Client: The target is bacterial dihydrofolate reductase: MTQPAISMIVARSRNHVIGRDNQMPWKISADLQFFKRVTMGHPVIMGRKTWESIGRPLPGRRNIVVSRNASYQATGGELVGSLDEALKSLSEFPRVFVIGGEQLFTQAFPKADRLYITEIDIDIEGGDTFFEVPNESDWKEVERTPGSEGDVNFSFITLERK

The starting minibinder is: MSEELREALGFDPKEVKEKGYTVEELKERSKGYMWLAQLDADEIIEALEEKGIDEEIIEKFREIVKSKEPADALLELIVEEPEVLEKLLE

Backbone model:
Amino acid sequence: MTQPAISMIVARSRNHVIGRDNQMPWKISADLQFFKRVTMGHPVIMGRKTWESIGRPLPGRRNIVVSRNASYQATGGELVGSLDEALKSLSEFPRVFVIGGEQLFTQAFPKADRLYITEIDIDIEGGDTFFEVPNESDWKEVERTPGSEGDVNFSFITLERK
Amino acid sequence: MSEELREALGFDPKEVKEKGYTVEELKERSKGYMWLAQLDADEIIEALEEKGIDEEIIEKFREIVKSKEPADALLELIVEEPEVLEKLLE
């Protein structure tokens, strides 16, 4: 039995915010182009709120939407009831990406072997969802690429589990 | 593509033309910016060509996209040429 390798991909502020009022608190085109480049051709797994925030299926990728509401209409995506169900349905793929939100990241974290983190050099007040990397010593930073867009600085960081 | 662009942009073309929004204002108002930002320059150019937008205007897009991500270049084009938004949404 073969399970796909699991990557998590997330953009977070300096104070680790990933969401505020069900929205990403920034719009950085370079980060979204990086997201496309890294995930293209791989299944992406997301929760209902992330699916609704994107608004439509991400092209070129199987879109797996996790919701316990079996009646939810994820038009253009594939509805599953749990992360484990998603992984079983994707057992023949070499790698999958968990793209959010906070609860799904928490569920996926013990299983993931790679993290793609965009750290955006701003502080966000009033954030309601966050991304933390517990036990950072378990992770090796294998790549760091600085970037900027307008007055906003950020870094693309790749971590691999030791 | 045109229905998808209309929903992702989420603008009323009359409002954009009347208000004279900046790129940052359009960016903030775009409901589907994450999806819009997934488009590459060729996909945007193809949509512009399909809608019969003048080659001179498409060349403006090509120049802008040399220094900007494709989605932001499209928003800048809309600011400079507001009638592009009307044609894209036809």

Consultant: All the structures and binding changes here are a computer model's predictions, not experimental observations.

Client: The first round changes the binder's tyrosine 33 to glutamate and glutamate 69 to methionine. What happens?

Consultant: Predicted affinity decreases sharply. In the parent, Tyr33 lies against the target's Lys27 and Leu32 and hydrogen-bonds to its Ser29, while binder Glu69 touches target Ser29 and Gln33. The mutant has no reliable bound structure. A charge may suit the greasy leucine poorly, but either mutation could be responsible.

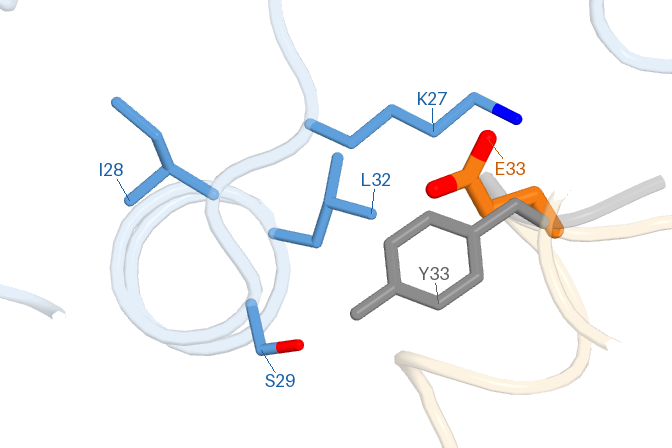
Tyrosine 33 to glutamate near target Lys27, Ser29 and Leu32, with the old side chain gray, the new one orange and target residues blue. Each close-up shows one of several predicted models, with close polar atoms joined by dashes; a bond that most other predictions lack is treated as absent in the text.

Client: What about glutamate 28 to methionine with tyrosine 33 to phenylalanine?

Consultant: That design is superior by the score and becomes the parent. Binder Met28 keeps the backbone hydrogen bond to target Lys27 and now also rests against that residue. Binder Phe33 gives up the hydrogen bond to target Ser29 but lies against Lys27, Ser29 and Leu32. Nonpolar contact seems useful here, though the credit belongs to the pair.

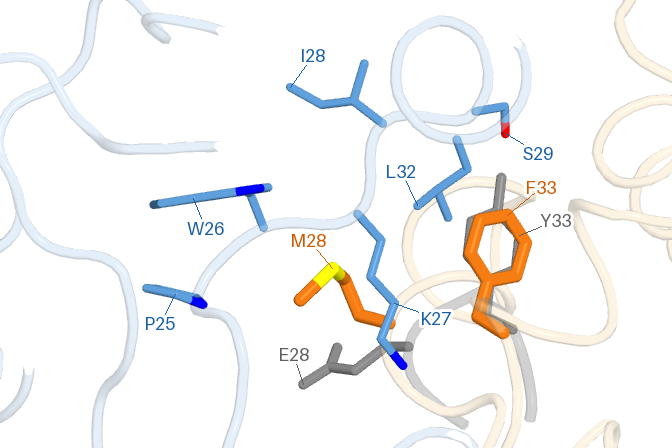
Tyrosine 33 to phenylalanine and glutamate 28 to methionine, with target Lys27, Ser29 and Leu32.

Client: And alanine 37 to valine with glutamine 38 to aspartate?

Consultant: It is far inferior by the score. On the parent's fourth helix, Ala37 sits against target Leu32, and Gln38 contacts target Lys36 and Leu58 and hydrogen-bonds to Arg61. The mutant cannot be placed with confidence. Valine may crowd a snug site, or the shorter, charged aspartate may fit poorly.

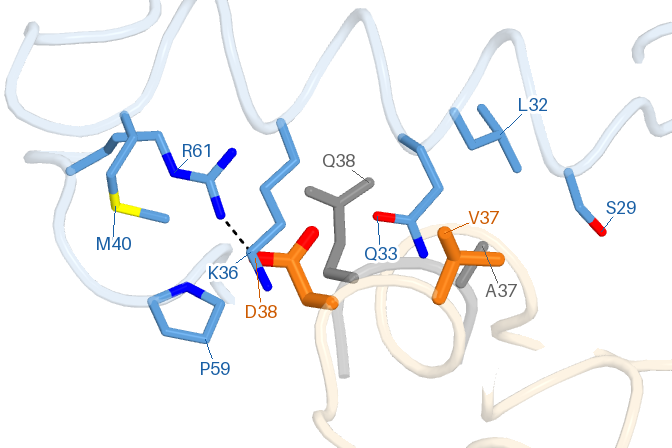
Glutamine 38 to aspartate and alanine 37 to valine, with target Leu32, Gln33, Lys36 and Arg61.

Client: How does lysine 31 to arginine fare alongside aspartate 72 to glutamate?

Consultant: Predicted affinity decreases. Binder Lys31, in a loop, only grazes target Ser53, and arginine finds no lasting partner. Binder Glu72 retains the hydrogen bond to target Ser29 but now presses against Ser29 and Glu149. Its extra length may worsen the existing repulsion from that glutamate, although neither mutation is isolated.

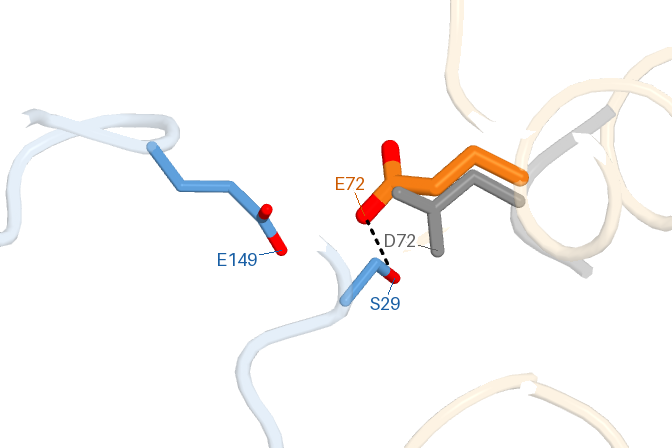
Aspartate 72 to glutamate, with target Ser29 and Glu149.

Client: What does lysine 31 to tyrosine do alone?

Consultant: The result is inferior by the score. The binder trades a glancing contact with target Ser53 for one with Gly55, so the ring finds little to rest on. Such faint contacts do not explain the decline.

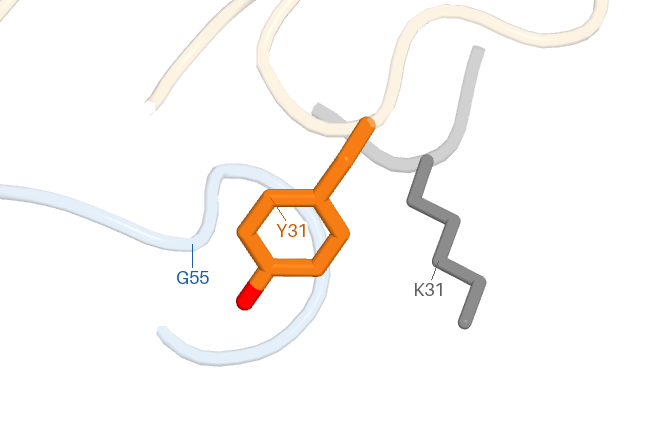
Lysine 31 to tyrosine, with target Gly55.

Client: Next is lysine 27 to tyrosine with glutamine 38 to aspartate.

Consultant: There is a large decrease in predicted affinity. The binder's Lys27 lies against the target's own Lys27 and forms a salt bridge with target Glu149, which tyrosine cannot make. Binder Gln38, the partner of target Arg61, changes too. With no dependable model of the complex, the blame cannot be divided.

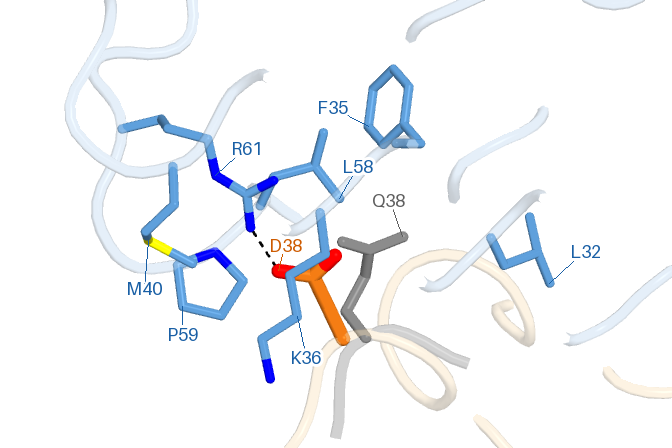
Glutamine 38 to aspartate, with target Lys36, Leu58 and Arg61.

Client: And methionine 34 to phenylalanine?

Consultant: Predicted affinity increases, and Phe34 is carried forward. Binder Met34 reaches the target's Leu32, Phe35 and Ile54; the ring keeps these and adds Met24 and Leu58, probably filling this hydrophobic pocket more completely. Nearby, binder Trp35 gains a hydrogen bond to the backbone of target Pro57, and binder Gln38 meets target Pro59, while some contacts with target Ser29 and Gln33 lapse.

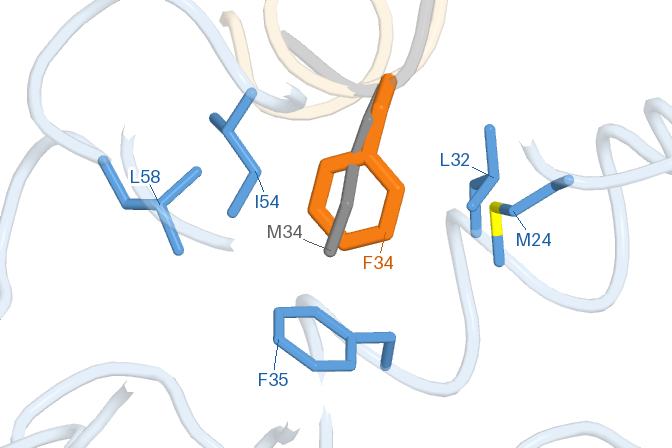
Methionine 34 to phenylalanine, with target Met24, Leu32, Phe35, Ile54 and Leu58.

Client: What comes of phenylalanine 33 to leucine with phenylalanine 34 to glutamine?

Consultant: By the score, it is greatly inferior. Both binder rings lean on target Leu32 in the parent, and without them no convincing binding mode emerges. A polar amide in the hydrophobic pocket is a plausible cause, but the smaller residue at 33 may contribute.

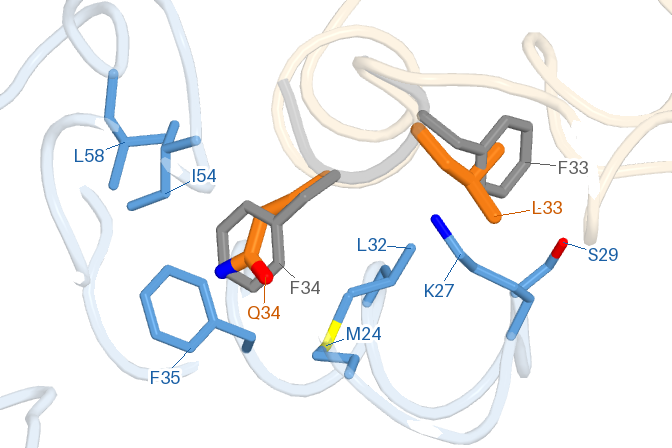
Phenylalanine 34 to glutamine and phenylalanine 33 to leucine, with target Met24, Leu32, Phe35 and Ile54.

Client: Then phenylalanine 33 to asparagine with glutamate 69 to arginine?

Consultant: Predicted affinity decreases steeply. Binder Phe33 covers target Lys27 and Leu32, and binder Glu69 touches target Gln33; where their replacements sit is uncertain. Small, polar asparagine would probably cover the leucine badly, though the charge reversal at 69 could also matter.

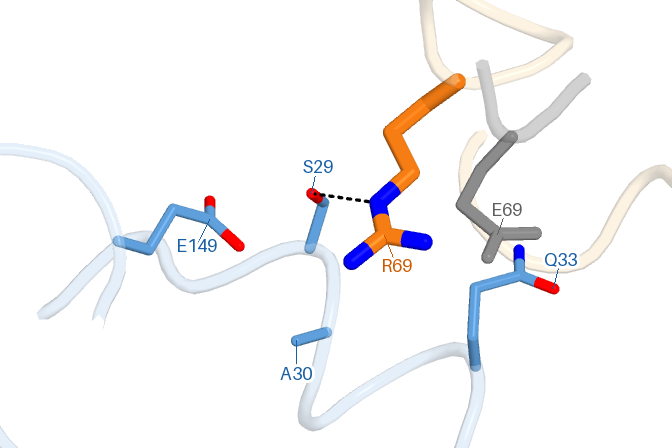
Glutamate 69 to arginine, with target Ser29, Gln33 and Glu149.

Client: How about lysine 31 to proline?

Consultant: The score is essentially unchanged, so the parent stays. Binder Lys31 has no persistent target contact in this parent, and proline only brushes target Lys27 and Ser53. The loop appears to tolerate its rigidity.

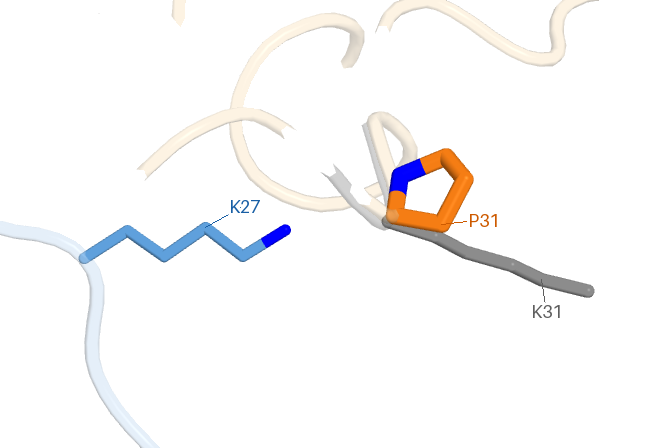
Lysine 31 to proline, with target Lys27.

Client: And serine 2 to alanine?

Consultant: Predicted affinity holds about level, and the mutation is not kept. Neither residue engages the target from this spot in the binder's first helix. Binder Phe34 loses touch with target Met24, at no evident cost.

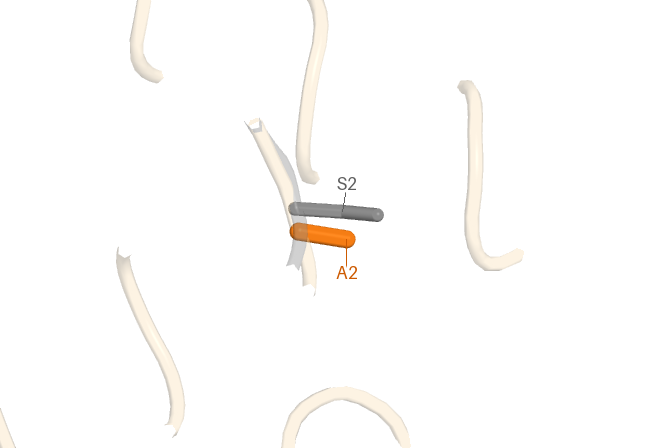
Serine 2 to alanine, with no target residue close enough to be drawn.

Client: What of phenylalanine 34 to isoleucine with glutamine 38 to aspartate?

Consultant: This pair is inferior by the score. Binder Ile34 still meets target Met24, Leu32 and Ile54, but no longer Phe35 or Leu58. Binder Asp38 forms a salt bridge with target Arg61 and contacts Lys36, while losing Pro59. So aspartate can be accommodated, but its charge pairing apparently fails to offset the lost packing.

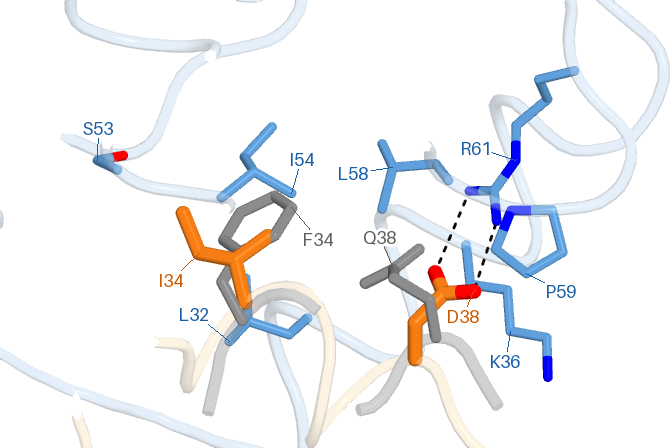
Glutamine 38 to aspartate and phenylalanine 34 to isoleucine, with target Leu32, Lys36, Ile54, Leu58 and Arg61.

Client: Now lysine 27 to glutamate with glutamine 38 to tryptophan?

Consultant: Predicted affinity decreases greatly. In the parent, binder Lys27 bonds to target Ser29 and Glu149, and binder Gln38 fits against target Leu58, Pro59 and Arg61. The mutant yields no trustworthy complex. Glutamate could turn attraction to Glu149 into repulsion, and tryptophan may be too bulky.

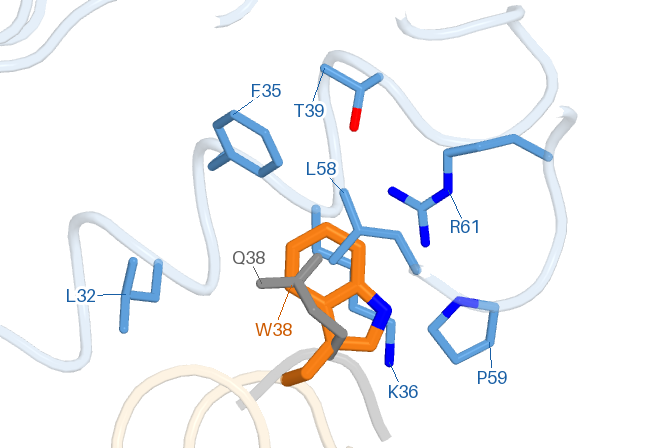
Glutamine 38 to tryptophan, with target Leu58, Pro59 and Arg61.

Client: What does tryptophan 35 to aspartate do by itself?

Consultant: It is inferior by the score, by a wide margin. Binder Trp35 lies against target Arg56 and hydrogen-bonds to the Pro57 backbone. Aspartate still touches Arg56 and gains a salt bridge with it, but loses the hydrogen bond, and binder Gln38 slips off target Leu58 and Pro59. The broad indole ring seems to seat this target loop better than a charge pair can.

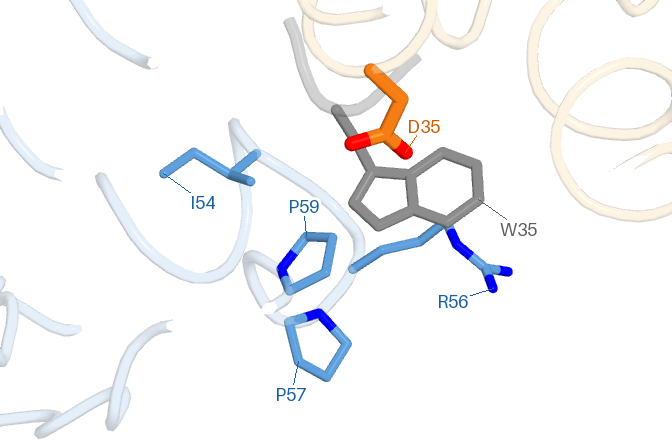
Tryptophan 35 to aspartate, with target Arg56, Pro57 and Pro59.

Client: And phenylalanine 61 to tyrosine with glutamate 69 to aspartate?

Consultant: Predicted affinity increases, and both mutations join the parent. Binder residue 61 has no stable target contact before or after, and binder Asp69 touches target Gln33 as glutamate does. Binder Ala37 regains a backbone hydrogen bond to that glutamine, but the contacts offer little explanation and single out neither mutation.

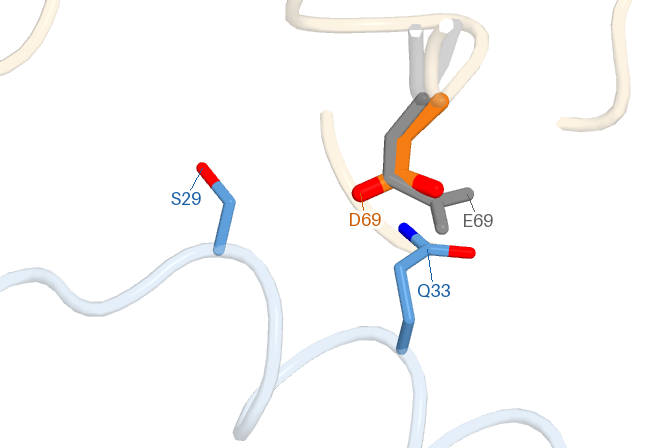
Glutamate 69 to aspartate, with target Ser29 and Gln33.

Client: What about methionine 28 to isoleucine with tryptophan 35 to aspartate?

Consultant: The score rates it far inferior. The parent uses Met28 against target Lys27 and Trp35 against target Arg56 and Pro57, whereas the mutant's placement is unresolved. Aspartate 35 is costly alone, so it is the likely cause, leaving isoleucine's effect unknown.

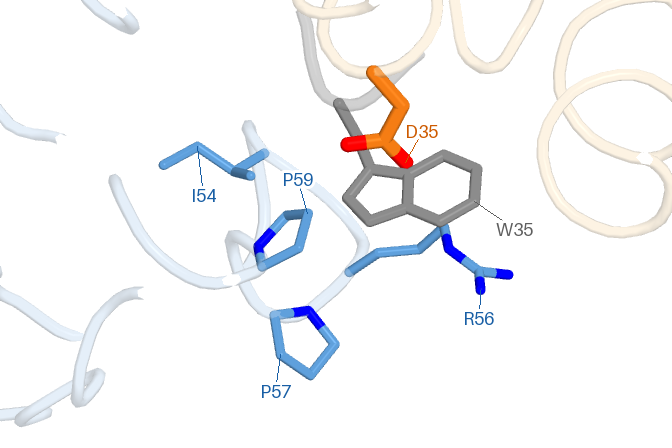
Tryptophan 35 to aspartate, with target Ile54, Arg56 and Pro57.

Client: And arginine 6 to lysine with lysine 31 to proline?

Consultant: Predicted affinity hardly moves, and the parent stands. Binder residue 6 keeps its charge and has no regular target partner either way. Binder Pro31 skims target Lys27, as lysine does here, and also Ser53.

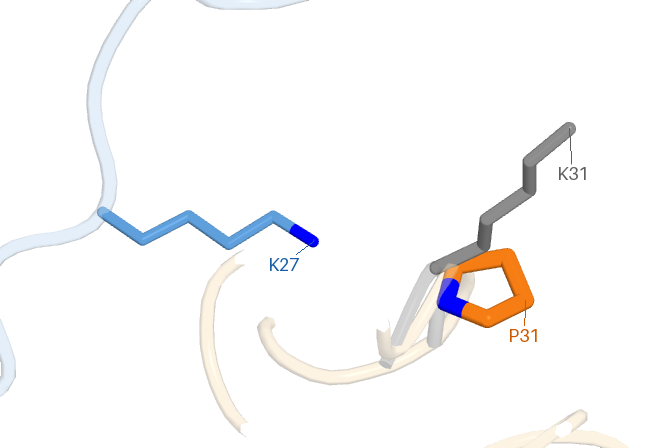
Lysine 31 to proline, with target Lys27.

Client: Which design is best overall?

Consultant: The one carrying Met28, Phe33, Phe34, Tyr61 and Asp69. It is far superior to the start by the score, with a confidently predicted interface: MSEELREALGFDPKEVKEKGYTVEELKMRSKGFFWLAQLDADEIIEALEEKGIDEEIIEKYREIVKSKDPADALLELIVEEPEVLEKLLE

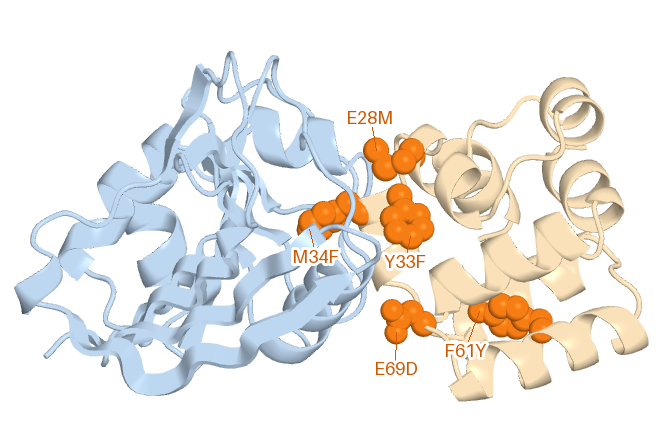
The final complex, with the target pale blue, the binder pale orange and side chains that differ from the start as orange spheres.

Client: So what does this target want from a binder?

Consultant: The predictions favor an aromatic core on the binder's fourth helix: Phe34 in the pocket of target Met24, Leu32, Phe35, Ile54 and Leu58, Trp35 against target Arg56 and Pro57, and Phe33 over target Leu32. Single mutations support the choices at 34 and 35; the other interface preferences are less certain.

Around that core, they favor a small Ala37, Gln38 bonding to target Arg61, and Met28 against target Lys27. Binder Lys27, Glu7 and Asp40 supply salt bridges to target Glu149, Arg56 and Lys36 respectively, though none is tested alone. Short aspartates at binder 69 and 72 meet target Gln33 and Ser29. Binder positions 2, 6 and 31 offer little, and tyrosine at 31 is disfavored.

The predictions argue against small or polar replacements for the core rings, lengthening the acid beside target Glu149, and giving up close packing merely to gain a salt bridge.